Substitutions in a minibinder against an MmcQ/YjbR family protein

The target is an MmcQ/YjbR family DNA-binding protein from Bacillaceae.

Target sequence: MKGLYDKLYENIKEICHRFPMVEEKVNGFGHTSFRVKDKPFVILGGDESNPSLSIKTLKTTQEMLIQQKGYKKSPYIGRHGWTTFPLEKMDWKAVEDYLLEAYFRTAPKNVIKKMQMNRN

Starting binder sequence: MRRSRREELREILEILEEKEREFEEIFEAWRASGGNPLELERALELAREFFEILEHAPPSFPTITSFSEFEEIEIAMEESLDELEEALQ

Backbone model:
Amino acid sequence: MKGLYDKLYENIKEICHRFPMVEEKVNGFGHTSFRVKDKPFVILGGDESNPSLSIKTLKTTQEMLIQQKGYKKSPYIGRHGWTTFPLEKMDWKAVEDYLLEAYFRTAPKNVIKKMQMNRN
Amino acid sequence: MRRSRREELREILEILEEKEREFEEIFEAWRASGGNPLELERALELAREFFEILEHAPPSFPTITSFSEFEEIEIAMEESLDELEEALQ
Repeated sequence: MKGLYDKLYENIKEICHRFPMVEEKVNGFGHTSFRVKDKPFVILGGDESNPSLSIKTLKTTQEMLIQQKGYKKSPYIGRHGWTTFPLEKMDWKAVEDYLLEAYFRTAPKNVIKKMQMNRN
Repeated sequence: MRRSRREELREILEILEEKEREFEEIFEAWRASGGNPLELERALELAREFFEILEHAPPSFPTITSFSEFEEIEIAMEESLDELEEALQ
């Protein structure tokens, strides 16, 4: 039986691997980040009992999100716009949009240019 | 008294966590001041010290699971350093 962390991981992994040149990094604490050119844009953290999901957002987006129940500035990285998302009744279509935005703002311009050319 | 490898790694994590906390105070002061050069210099010094400690940590350091926020701390320091370095250009 898969726990909440594993289910969260599988969903995030499926979405992020749709983006070009995304790699996952598992740190020595078992947490996973998804990165483009070694720059993270989403982090799965917490522990097996209390998993967490942090997505890199603009600071203005973060200010809006944290007005809603369950969102908070991510510990340590919150000063750079990272936002912790509530895990109950997740709107996965919205999460995918936030992940795409995070990816586009994190990826180098040459990666984005290649992605746009390949779409056509 | 014999220390376990886990206790040694935990002490390194505590040092890194405290250094990040000290750095954050100076970094936020630097942001609020509009770029005070003394705060910039101090912040760069703290960041260098943080990454020197991390560089010399035992190879097993990343495998300890007792401090779940370490990746966030490392990312916070990396992104803050990027911002400081951008200000130097």

All structures and effects on binding described here are computed predictions, not measurements.

1. With the starting binder as the parent sequence, what does E20P/E83K, in helices 1 and 3, do? Result: The mutant ranks far worse and cannot be placed reliably on the target. In the parent, binder E20 lies against target Y76 and forms a salt bridge with R79, while binder E83 only grazes target H80. Proline may distort helix 1, though its effect cannot be separated from the charge reversal at 83.

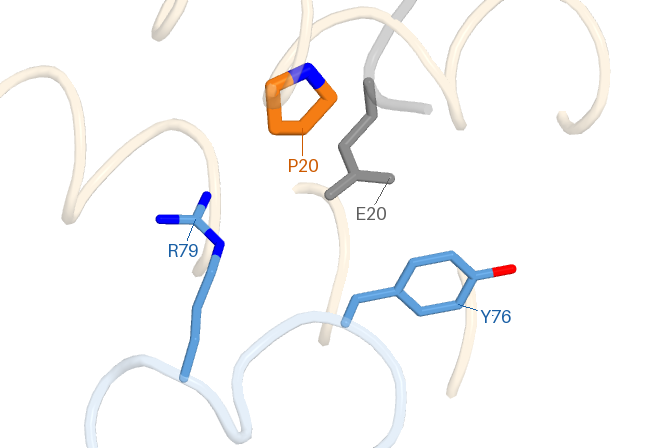
E20P beside target Y76 and R79, with the old side chain gray, the new one orange and target residues blue. These views use one predicted model apiece and draw its polar contacts as dashes; the text goes by what most predictions agree on, which may be fewer bonds.

2. How does E20D/E72V/E79W fare? Result: It ranks far worse, with no dependable model of the complex. On the parent's helix 3, E72 rests on target Y76 and I77, and binder E79 pairs with target K56, touches H80 and hydrogen-bonds to W82. A bulky, neutral tryptophan cannot keep that salt bridge. Aspartate and valine also suit helices less than glutamate does, so all three substitutions may contribute.

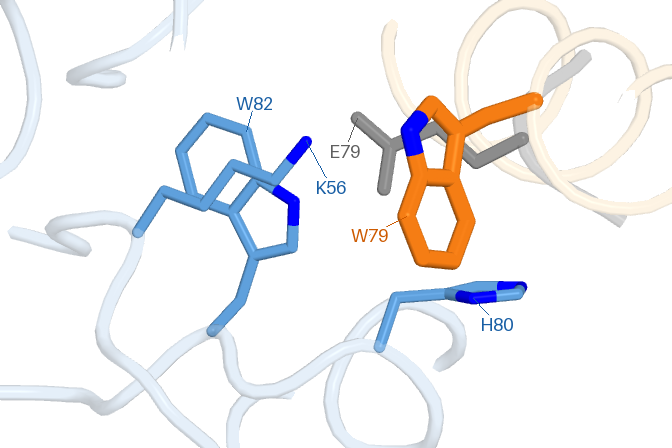
E79W laid onto the parent's pose, with target K56, H80 and W82.

3. What follows from shrinking two side chains with F27A/A76G? Result: The pair ranks worse. Binder F27 lies against target R79 and H80, whereas A27 makes no lasting contact. Binder G76 hydrogen-bonds through its backbone to target H80 but loses alanine's packing against Y76 and I77. Other contacts shift too, and the gains apparently fail to offset the lost nonpolar surface.

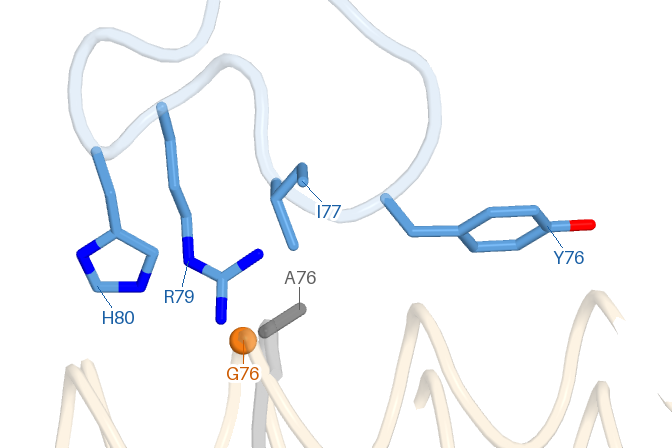
A76G among target Y76, I77, R79 and H80.

4. Where does R31K/E79N rank? Result: Far worse than the parent sequence, and its position on the target is uncertain. The original binder R31 hydrogen-bonds to the backbone of target R79 and sits near the like charge of K59. Lysine keeps the charge at 31, but asparagine at 79 is short and neutral, so losing the salt bridge to target K56 is a plausible cause.

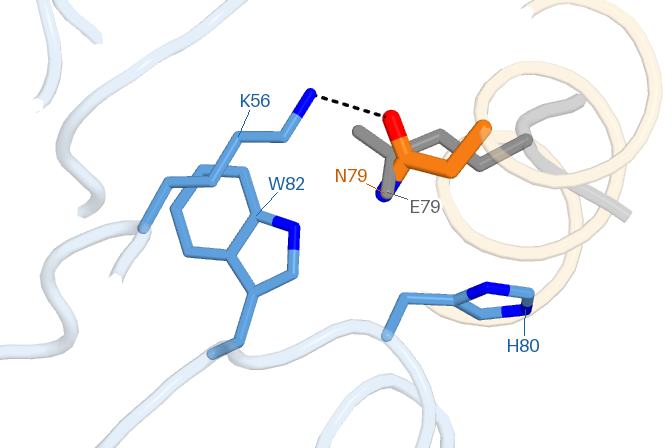
E79N with target K56, H80 and W82.

5. What happens with S66A/E79R, both in helix 3? Result: This mutant ranks far worse and yields no trustworthy complex. Binder S66 has only a marginal contact with target F29 to lose. Arginine at 79 would put a positive charge where glutamate pairs with target K56, making it the likelier cause.

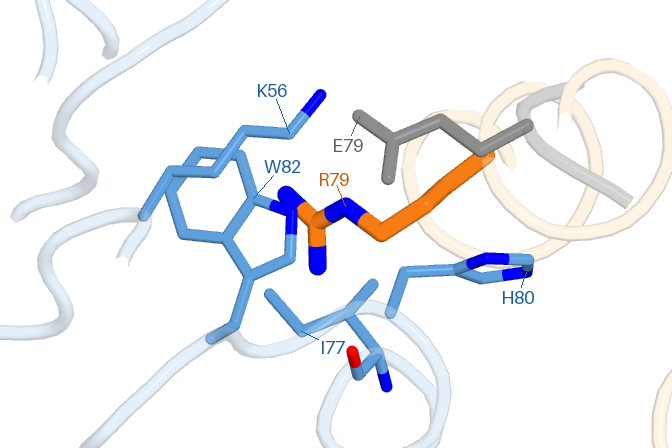
E79R laid onto the parent's pose, with target K56, I77, H80 and W82.

6. How does E24D/E72L compare with the parent sequence? Result: It ranks better and becomes the new parent. Binder D24, in helix 1, keeps the packing and salt bridge with target R79. Binder L72 meets target Y76 and I77 as glutamate does, but a nonpolar side chain probably suits these neighbors better. Neither substitution is tested alone, and elsewhere contacts with target S33 and I43 are lost.

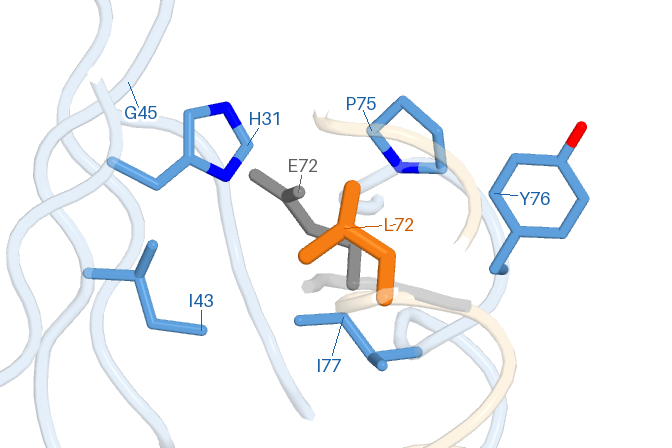
E72L with target H31, I43, G45, P75, Y76 and I77.

7. What is the effect of E69K/I75L in helix 3? Result: The ranking is about the same, so the parent sequence stays. Binder K69 still leans on target Y76 but lacks glutamate's hydrogen bond. Binder L75 keeps isoleucine's contacts with target P40 and I77 and adds W82. Both substitutions seem tolerated, unless their effects cancel.

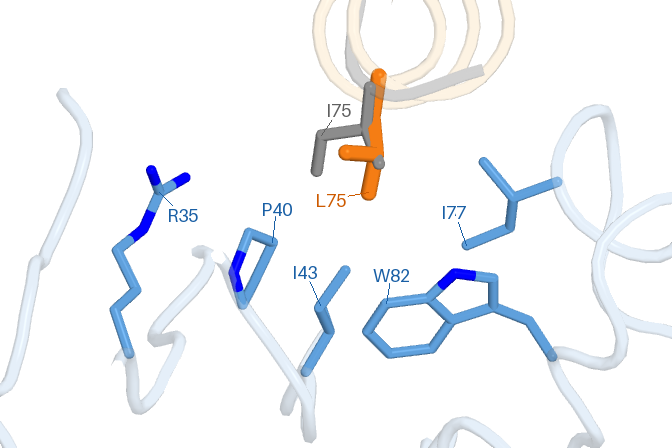
I75L with target R35, P40, I43, I77 and W82.

8. What comes of placing three aspartates in helix 3, S68D/E69D/I75D? Result: The mutant ranks far worse, with no reliable placement. In the parent, binder S68 touches target H31, binder E69 hydrogen-bonds to target Y76, and binder I75 fits against target P40 and I77. Burying a charge at that last, nonpolar site is probably costly, and the aspartates may also weaken the helix.

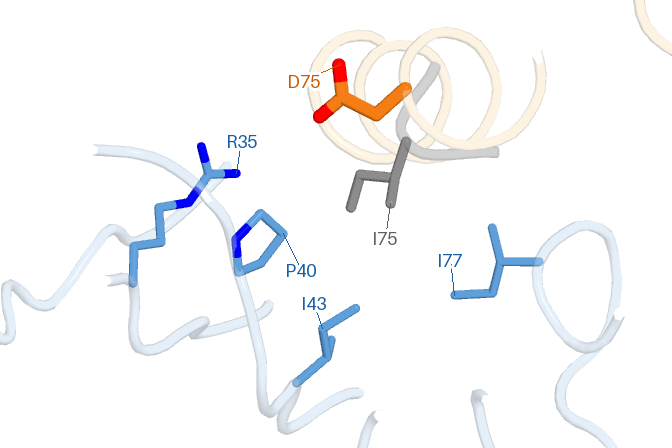
I75D with target R35, P40, I43 and I77.

9. How does F23R/E69T, spanning helices 1 and 3, perform? Result: It ranks far worse, and no clear binding arrangement emerges. Binder F23 just brushes target R79, so arginine could bring repulsion. Threonine may not reach target Y76 as binder E69 does, but mutant 7 suggests that this hydrogen bond is dispensable. The contacts alone do not explain so large a drop.

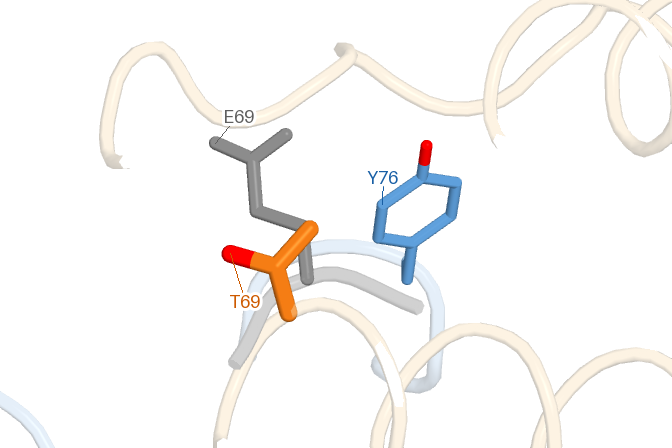
E69T beside target Y76.

10. What does F27V/A76G do? Result: It ranks worse than the parent sequence. Like alanine in mutant 3, binder V27 loses phenylalanine's contacts with target R79 and H80. Binder G76 again trades packing against target Y76 and I77 for a backbone hydrogen bond to H80. Glycine may also loosen helix 3, but both mutants change both positions, so neither isolates the cause.

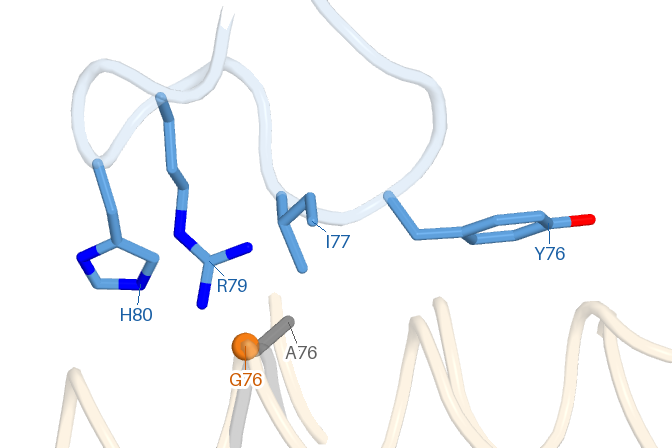
A76G with target Y76, I77, R79 and H80.

11. Where do the nonpolar substitutions E71L/A76M in helix 3 leave the design? Result: It ranks far worse, and its modelled position is unreliable. Leucine cannot reproduce binder E71's hydrogen bond to target N27 or its salt bridge with R35. Methionine may be too large for the space binder A76 occupies against target Y76 and I77.

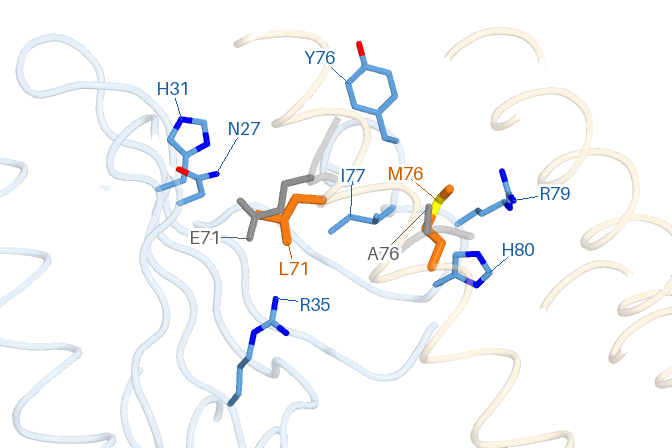
E71L/A76M with target N27, H31, R35, Y76, I77, R79 and H80.

12. What about two aromatic side chains in helix 3, S68F/E71Y? Result: The mutant ranks better, and both substitutions carry forward. Where binder S68 meets only target H31, F68 also reaches I43 and G45. Binder Y71 gives up glutamate's links to target N27 and R35, instead lying against H31 and I43 and hydrogen-bonding to S33. Together the rings probably cover this face of the target's strands more fully.

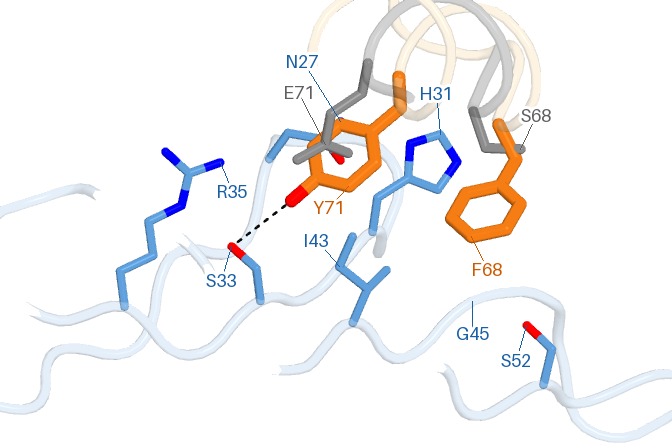
S68F/E71Y with target N27, H31, S33, R35, I43, G45 and S52.

13. How does E20L/E28D/I75L fare? Result: It ranks better and takes over as the parent sequence. In helix 1, binder L20 loses the salt bridge to target R79 and only skims Y76, while binder D28 forms a bridge to that arginine, which E28 hardly reaches. Binder L75 retains contact with target P40 and I77. Elsewhere, binder F61 and F67 gain packing against target F29, and binder I64 against target H31, as binder F23 and F27 lose theirs. The benefit may lie in this broader rearrangement.

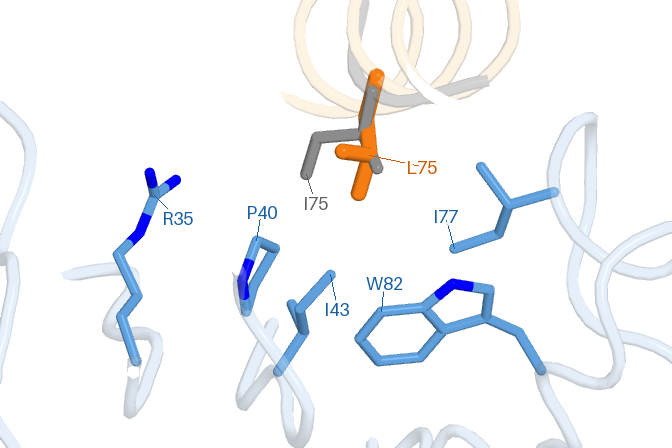
I75L among target R35, P40, I43, I77 and W82.

14. What happens with Y71E/I73N, which returns position 71 to glutamate? Result: The design ranks far worse and has no dependable placement. In the parent, binder Y71 now hydrogen-bonds to target R35 and rests on I43, while binder I73 contacts target Y76. Both substitutions remove nonpolar surface. Since earlier parents accommodate E71, asparagine at 73 or the combination may explain the size of the drop.

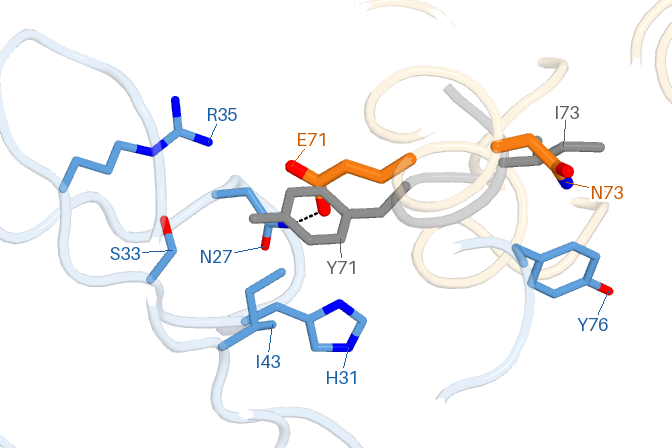
Y71E/I73N with target N27, H31, S33, R35, I43 and Y76.

15. How does E17W/F68D, in helices 1 and 3, compare? Result: It ranks far worse. Binder W17 stays against target Y76 but loses glutamate's hydrogen bond. Binder D68 gives up the ring's contacts with target H31, I43 and G45 and merely grazes G46. Swapping a large nonpolar group for a small charged one probably accounts for much of the loss, though W17 may share in it.

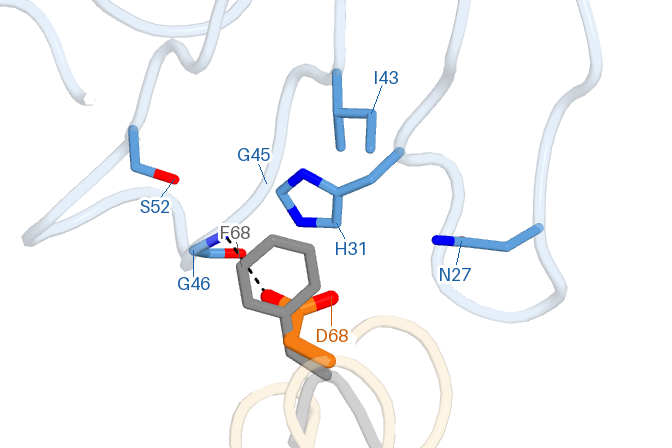
F68D with target N27, H31, I43, G45, G46 and S52.

16. What is the effect of E17K/E79I? Result: This pair ranks far worse, leaving the complex ill defined. Isoleucine can make neither binder E79's salt bridge to target K56 nor its hydrogen bond to W82. Lysine at 17 reverses the charge of a side chain that hydrogen-bonds to target Y76, which may add to the cost.

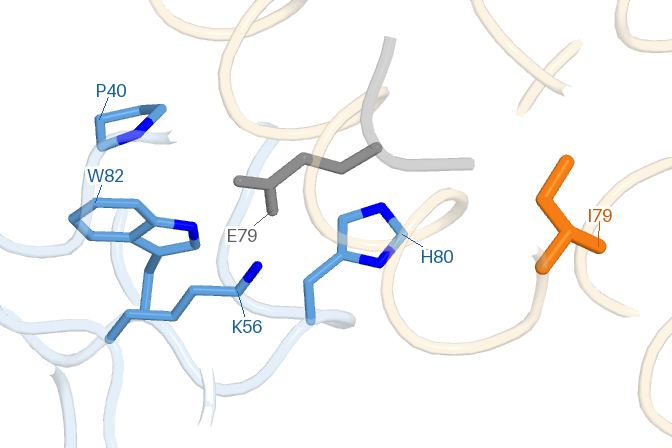
E79I laid onto the parent's pose, with target P40, K56, H80 and W82.

17. Where does Y71F/E79Y rank? Result: Far worse, with no reliable fit to the target. Phenylalanine lacks the hydroxyl that lets binder Y71 hydrogen-bond to target R35. Tyrosine at 79 adds bulk and removes the charge facing target K56. That lost charge is common to every substitution tried at 79, which suggests it matters, although none is tested alone.

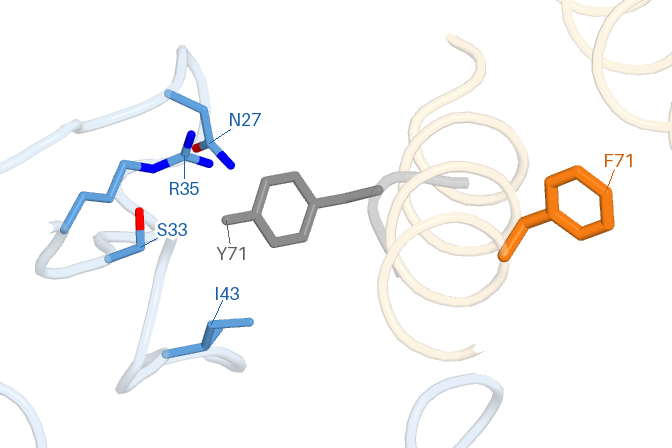
Y71F laid onto the parent's pose, with target N27, S33, R35 and I43.

The best design overall is mutant 13, carrying E20L/E24D/E28D/S68F/E71Y/E72L/I75L. It ranks far better than the starting binder, and its interface is predicted with confidence.

Final binder sequence: MRRSRREELREILEILEEKLREFDEIFDAWRASGGNPLELERALELAREFFEILEHAPPSFPTITSFFEFYLIELAMEESLDELEEALQ

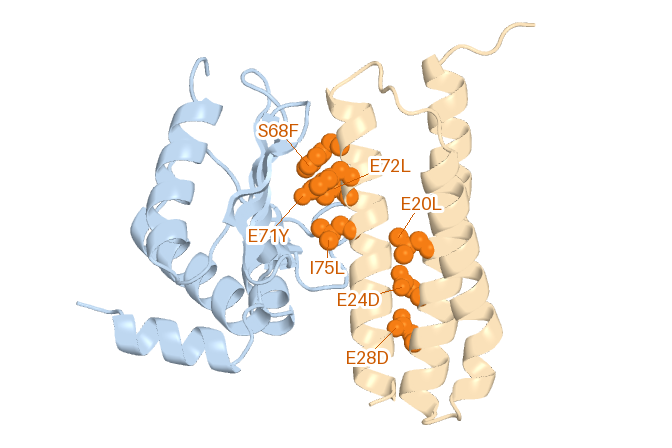
The final complex, with the target pale blue, the binder pale orange and side chains that differ from the start as orange spheres.

The predictions favor a binder whose helix 3 presents a largely nonpolar face. Aromatic F68 and Y71 cover the target's strands around H31 and I43, with the tyrosine hydrogen-bonding to target R35. Aliphatic L72, I73 and leucine or isoleucine at 75, together with a small alanine at 76, meet the surface formed by target P40, P75, Y76 and I77. Binder F61, I64 and F67 gather around target F29.

Around this face, the favored designs answer the target's positive charges with acids: binder E79 with target K56, binder D82 with target K39, and binder D24 and D28 with target R79. Hydrogen bonds join binder E17 to target Y76, and binder S80 and E83 to target H80.

Because the substitutions come in groups, what to avoid is inferred. The predictions argue against replacing E79, putting aspartate at 68 or 75 or asparagine at 73, shrinking or enlarging A76, and placing proline within helix 1.